Side-chain substitutions in a minibinder directed at Rpo11

The starting design was an 83-residue minibinder modelled against DNA-directed RNA polymerase subunit Rpo11. Every structure described here was computed, and every effect on binding is a prediction rather than a measurement.

Target sequence: MNRTMNIEIIKSDKNEMELKLDNLTIAEILRVYLNNQGIKFAAWRKEHPDKPIIFRVESSGKTVKKAINEAINLMKKDCDSLLKVLK

Starting binder sequence: MTKIERAVEAAKKLAEEYGLDAEVEKKEGEAILEFIASLSQLEAVESLIEFLEQFSNKMLEESFQGPETKPGEALFRITLFEN

The predicted pose of the binder on its target:
Amino acid sequence: MNRTMNIEIIKSDKNEMELKLDNLTIAEILRVYLNNQGIKFAAWRKEHPDKPIIFRVESSGKTVKKAINEAINLMKKDCDSLLKVLK
Amino acid sequence: MTKIERAVEAAKKLAEEYGLDAEVEKKEGEAILEFIASLSQLEAVESLIEFLEQFSNKMLEESFQGPETKPGEALFRITLFEN
């Protein structure tokens, strides 16, 4: 699988964002990390096999951008932990 | 039974082979496969989607946090529509 992912922001506000993603695995990993961190709402749908995934995030308190950045940082931390075990 | 209904029934059996407990819902013009899966089971989820794509090019895939899902799990819903 090509690890280059196409991402397009469809809608972006302080507490609301919609993204187009073309990788189901990455979308589901992001959804899991956001929900584990207590996001108000994170879900995705794919309306046709030939169309990108539509990913929707809603936040309260912190901004969606901050919530996504925190989720990504946790993903990096978990990857770093795995790398240390492999040494 | 319609083509899409037969497809989701077959997919339910395939899901059980992957260790997923899937449910089928049938509606007029629609057939729905629903199951809970974890991140470690995503390969199985994608295999079910690829299987179902053979029977309809009108398909909706959804992943969300459901009432009975644990952290790391999702409720997956795949809906086929009649062509």

The binder lay across a helix and a strand of the target. On the helical side, binder L39 rested against target E28, I29 and V32, binder L42 against T25 and E28, and binder E46 against L24, with a hydrogen bond to T25. The binder's third strand paired with the target strand through backbone hydrogen bonds, from E61 to target K46 and from S63 to target W44. Binder S63 also hydrogen-bonded to target E28 and R31.

All substitutions were made in the binder. Each mutant was compared with the template, the best design up to that point, beginning with the starting design.

The mutant L60->Y + F64->Y ranked far lower than the template. L60 had rested against target E47, while F64 only grazed target R31 and A43. The mutant could not be placed on the target with confidence, so neither tyrosine could be singled out as the cause.

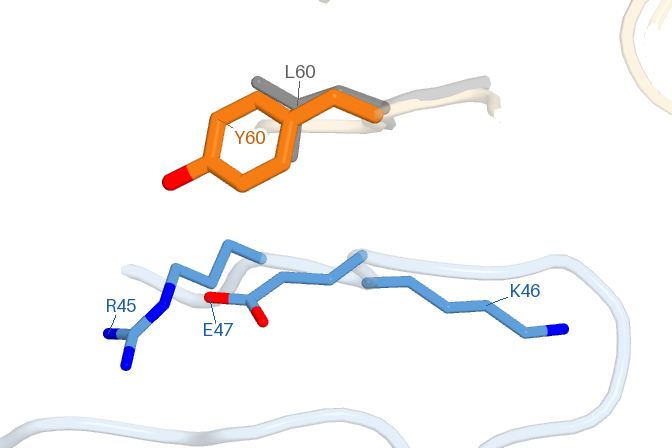
L60->Y beside target R45, K46 and E47; close-ups show the old side chain in gray, the new one in orange and target residues in blue. Dashes in these pictures mark polar contacts in a single prediction; the text counts only contacts that most of the models share.

Predicted binding was also much weaker for L39->V + M59->G, which gave no reliable complex. Valine may have been too short to fill the leucine's place against target E28, I29 and V32. Glycine, meanwhile, removed the side chain that had met target P49 and could have loosened the binder loop.

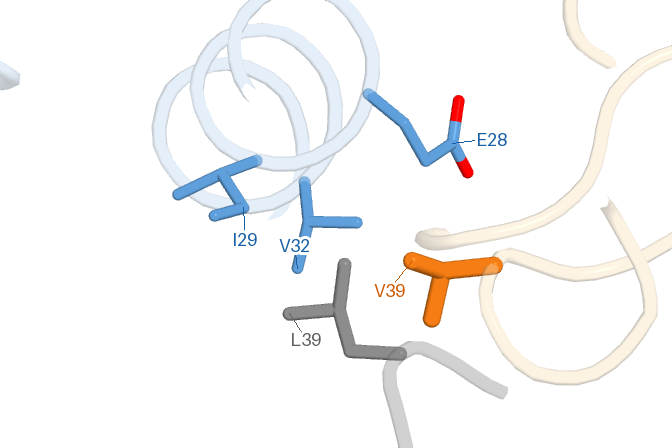
L39->V with target E28, I29 and V32.

With E46->Q + M59->S, the modelled interface improved. Q46 stayed against target L24 but lost the hydrogen bond to T25. S59 gave up methionine's contact with target P49 and only skimmed the loop there, while binder L42 gained contact with target L24. Removing a negative charge near target E28 may have helped, although the two effects were not separated. This mutant became the template.

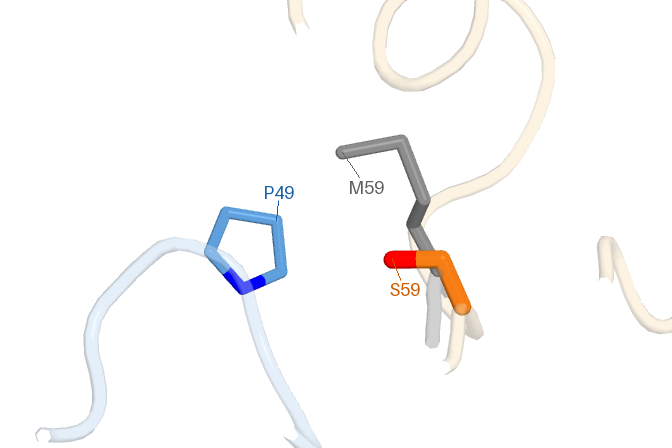
M59->S beside target P49.

The single substitution L60->P was expected to reduce affinity sharply. Leucine had lain against target E47, and no dependable binding position emerged with proline. Because proline restricts the backbone, it may have disturbed the entry to the pairing strand in this particular sequence.

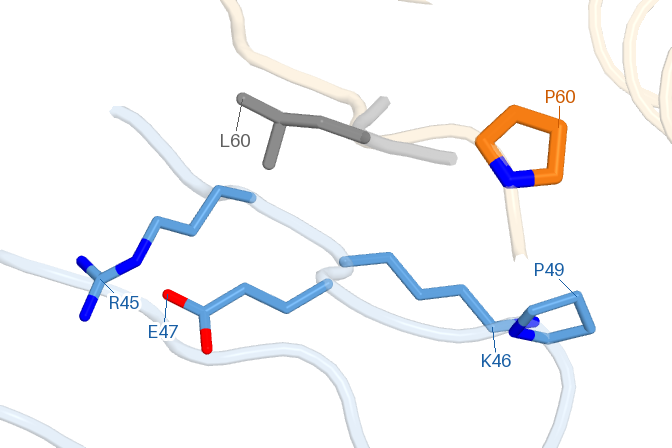
L60->P laid onto the template's pose, with target R45, K46, E47 and P49.

The combination E53->M + E61->V + P71->E ranked lower. M53 kept the contact with target P49. V61 preserved the backbone bond to target K46, but its side chain lay against W44 instead of K46. E71 formed a hydrogen bond to target N36, which proline had hardly reached. These contacts offered no clear explanation for the decline.

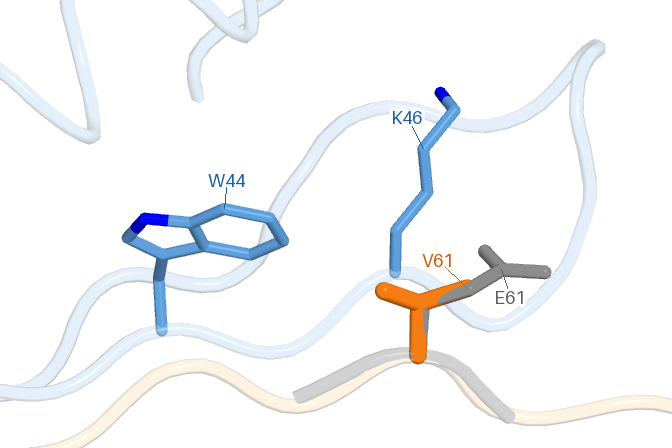
E61->V with target W44 and K46.

For L60->P + E61->V + E73->Q, predicted binding was stronger. P60 lay against target R45 as well as E47, V61 again met target W44, and Q73 retained the backbone bond to target R31. Binder E62 gained a salt bridge to target R45 and binder F76 reached W44, although L42 lost contact with target L24.

The proline that had been so costly alone was therefore acceptable in new surroundings. Valine favors strand conformations and offers a nonpolar surface to tryptophan, so it may have helped the segment settle, but no mutant isolated its contribution. All three substitutions passed into the template.

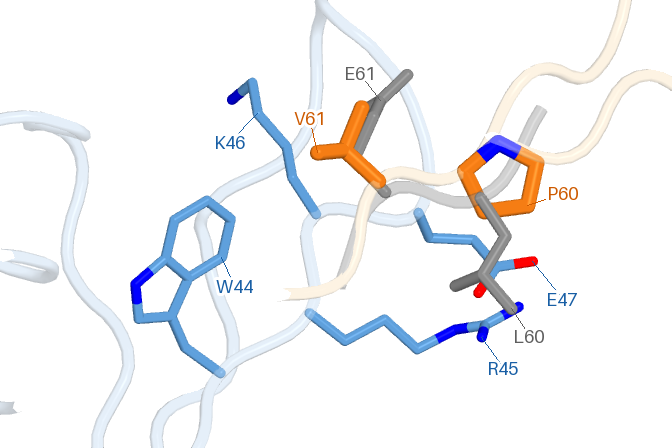
E61->V and L60->P along target W44, R45, K46 and E47.

Q46->H left predicted binding about the same. Glutamine by now made only glancing contact with target L24, whereas histidine lay against it and restored a hydrogen bond to target T25. The added contacts brought no evident benefit, and the template kept glutamine.

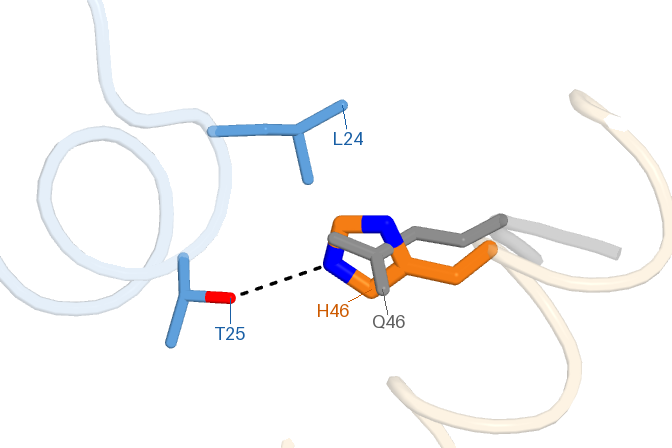
Q46->H beside target L24 and T25.

The modelled interface deteriorated severely with E62->Y. Glutamate had lain alongside target R45 and formed a salt bridge with it, and the tyrosine mutant had no trustworthy placement. Since this was the only substitution, the result suggested that the charge pair mattered, though the bulk of the ring could also have interfered.

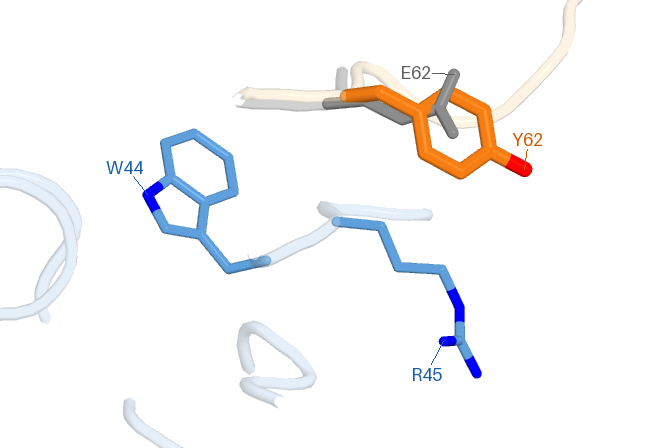
E62->Y with target W44 and R45.

S63->V + G72->V ranked far lower, and its position on the target was uncertain. S63 had hydrogen-bonded to target E28 and R31 while pairing with W44, and valine has no hydroxyl to serve such polar partners. G72 had sat just within reach of target V32 and N36, where a branched side chain might have been crowded. Either substitution could have been responsible.

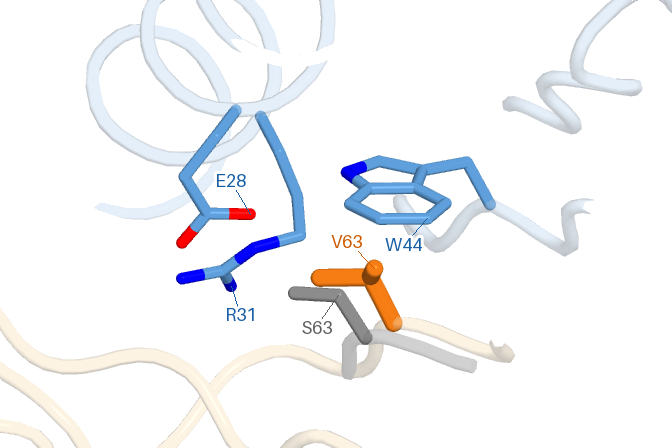
S63->V laid onto the template's pose, with target E28, R31 and W44.

A74->S was expected to enhance affinity. Alanine had scarcely contacted target E28 and R31, whereas serine hydrogen-bonded to both. A hydroxyl can donate to a carboxylate and accept from an arginine with little added bulk, which probably suited this site. Binder F64 also came against target A43 and the G72 backbone bonded to target N36, while binder Q65 lost its bond to target R31. The serine was carried forward.

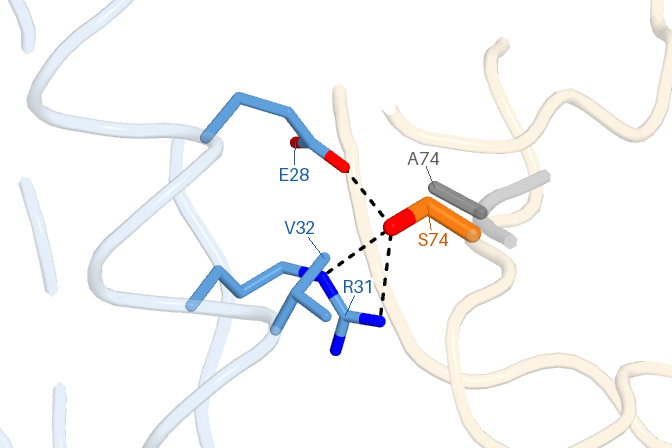
A74->S with target E28, R31 and V32.

The mutant P60->W + F64->Q + Q65->N ranked about level with this template. W60 covered target R45 and E47 as proline had, and Q64 kept the contact with target A43. N65 retained a hydrogen bond to target N35 and added one to R31, but a salt bridge between binder K58 and target E47 was lost. Evidently position 60 could accommodate a large ring in this setting. The template was unchanged.

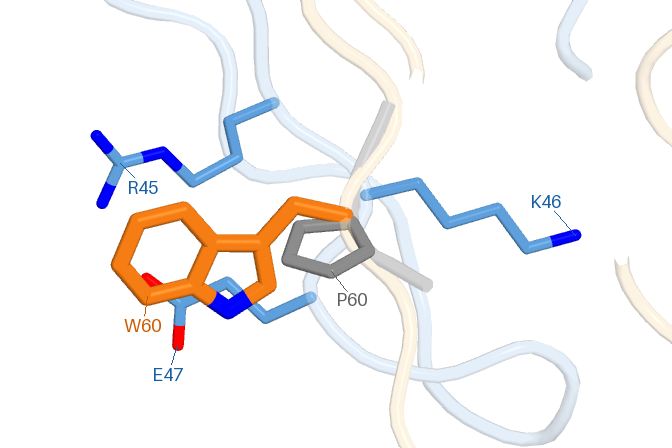
P60->W beside target R45, K46 and E47.

Predicted binding was much weaker with L42->V + S63->D, for which no convincing complex was obtained. The shorter valine may have lost leucine's reach to target T25 and E28. Aspartate put a negative charge where serine had hydrogen-bonded to target E28, so repulsion was another plausible cause.

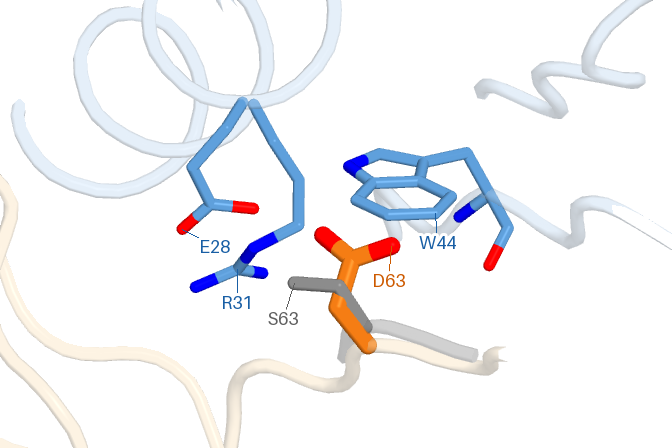
S63->D laid onto the template's pose, with target E28, R31 and W44.

With L14->I + L39->P + S74->A, the modelled interface deteriorated greatly. Position 14 made no lasting contact with the target before or after. P39 still met target V32 but no longer E28 or I29, A74 gave up the hydrogen bonds to target E28 and R31, and the K58 salt bridge disappeared. The reversal at 74 undid an earlier gain, and the reduced coverage at 39 probably added to the cost.

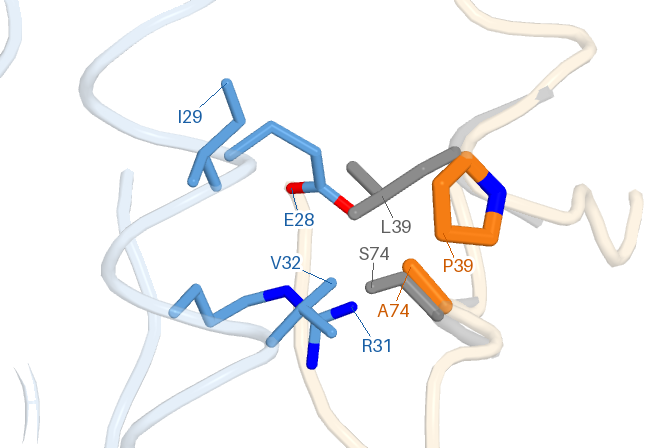
L39->P and S74->A with target E28, I29, R31 and V32.

L39->Q + K58->T + Q65->L was expected to reduce affinity substantially and yielded no credible binding arrangement. Glutamine brought a polar group to the patch around target I29 and V32. Threonine could not replace lysine's salt bridge to target E47, nor could leucine's side chain hydrogen-bond to target N35. The loss could not be apportioned among them.

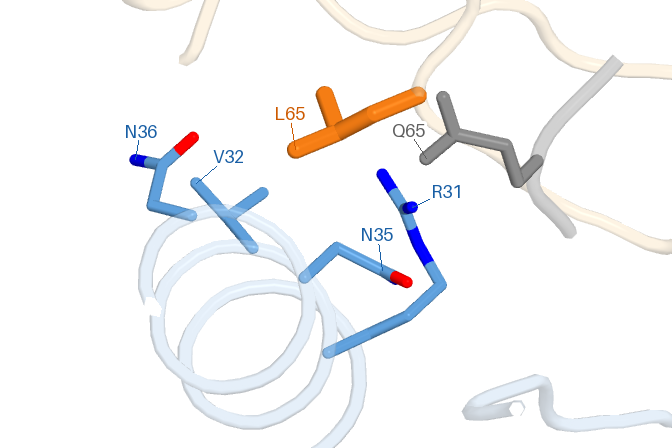
Q65->L with target R31, V32, N35 and N36.

I49->W + Q65->D + G72->S made little difference to predicted binding. Isoleucine had only brushed target L24, whereas tryptophan spread over L24, K46, H48 and P49. D65 kept a bond to target N35 and formed a salt bridge with R31, and binder L42 regained target L24. However, S72 lacked glycine's backbone bond to target N36, binder E53 left target P49, and the K58 salt bridge was lost. Gains and losses may have cancelled, and the template was retained.

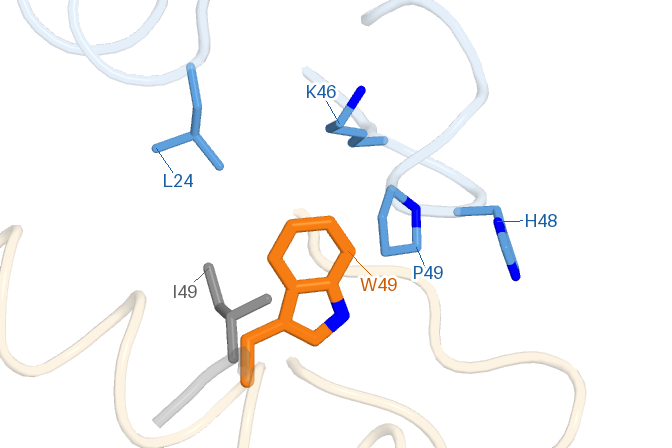
I49->W with target L24, K46, H48 and P49.

On its own, L39->K ranked far lower, and the mutant could not be positioned reliably. Although lysine might in principle pair with target E28, the leucine had also covered nonpolar I29 and V32. This isolated substitution supported the inference that the site needed a well-fitted hydrophobic side chain.

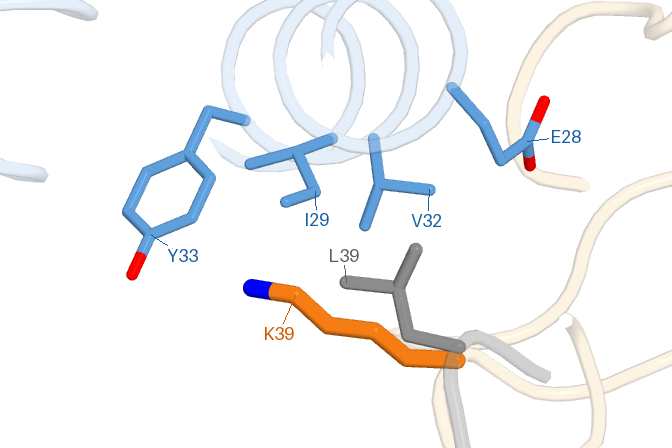
L39->K laid onto the template's pose, with target E28, I29, V32 and Y33.

The pair L39->K + L42->V likewise gave much weaker predicted binding and no well-defined complex. Both leucines that had rested on the target helix, between T25 and V32, were now gone. As the lysine alone was enough to cause a large decline, this mutant said little about valine at 42.

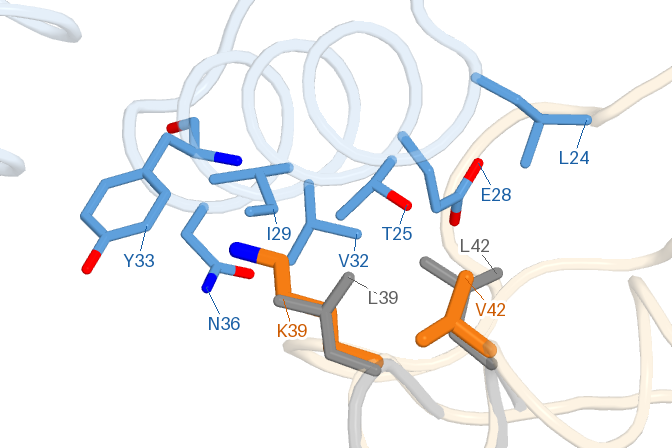
L39->K and L42->V laid onto the template's pose, with target residues including T25, E28, I29 and V32.

With F76->W, the modelled interface deteriorated. Tryptophan lay against target E28 and W44 just as phenylalanine had, but binder L42 lost its contact with E28. The larger ring may have displaced its neighbor without finding a new partner of its own.

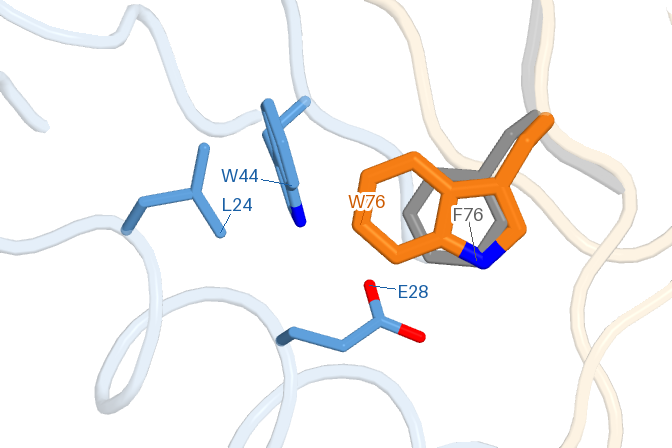
F76->W with target L24, E28 and W44.

S59->N + V61->K + S74->W ranked far lower, with no secure placement on the target. S59 had been only lightly engaged with target K46 and E47. Lysine at 61 replaced the nonpolar contact with target W44 and brought a positive charge near target K46, while tryptophan at 74 put a large ring where a small hydroxyl had linked target E28 and R31. These last two were plausible causes, though neither was tested alone.

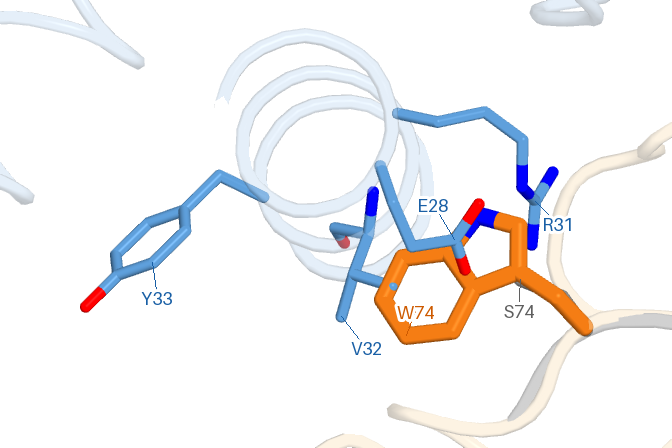
S74->W laid onto the template's pose, with target E28, R31, V32 and Y33.

The best design overall was thus the template established by A74->S. It carried E46->Q + M59->S + L60->P + E61->V + E73->Q + A74->S, had a confidently predicted interface, and ranked far higher than the starting design.

Final binder sequence: MTKIERAVEAAKKLAEEYGLDAEVEKKEGEAILEFIASLSQLEAVQSLIEFLEQFSNKSPVESFQGPETKPGQSLFRITLFEN

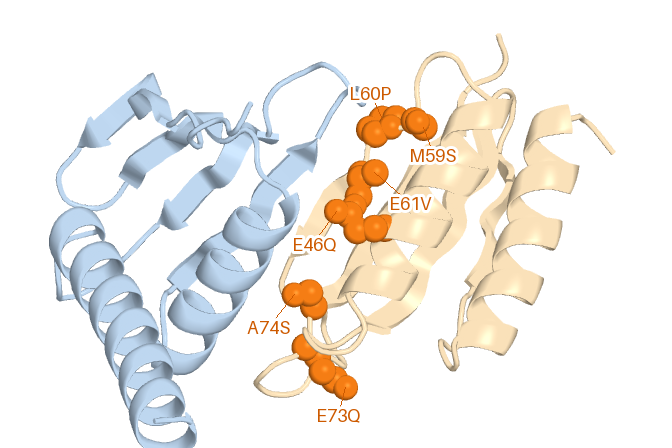
The final complex, with the target in pale blue, the binder in pale orange and side chains that differ from the start as orange spheres.

For this target, the predictions favored hydrophobic cover on the helix, backbone pairing along the strand, and small polar groups between them. At binder position 39 they favored leucine against target I29 and V32, and every mutant that replaced it ranked far lower. Leucine at 42 and phenylalanine at 76 completed the cover around target E28, although the evidence for L42 came only from combined substitutions. Along the strand, the preferred design paired V61 and S63 with target K46 and W44 and offered glutamate at 62 to target R45. Serine at 74, bridging target E28 and R31, was the only substitution predicted to help by itself.

Positions 46, 49, 60, 64 and 65 accepted some alternatives without a predicted gain, and proline at 60 was favored only together with V61 and Q73. The predictions argued against charge at 39, tyrosine at 62 and a larger ring at 76. Less directly, they argued against giving up the small hydroxyl side chains at 63 and 74.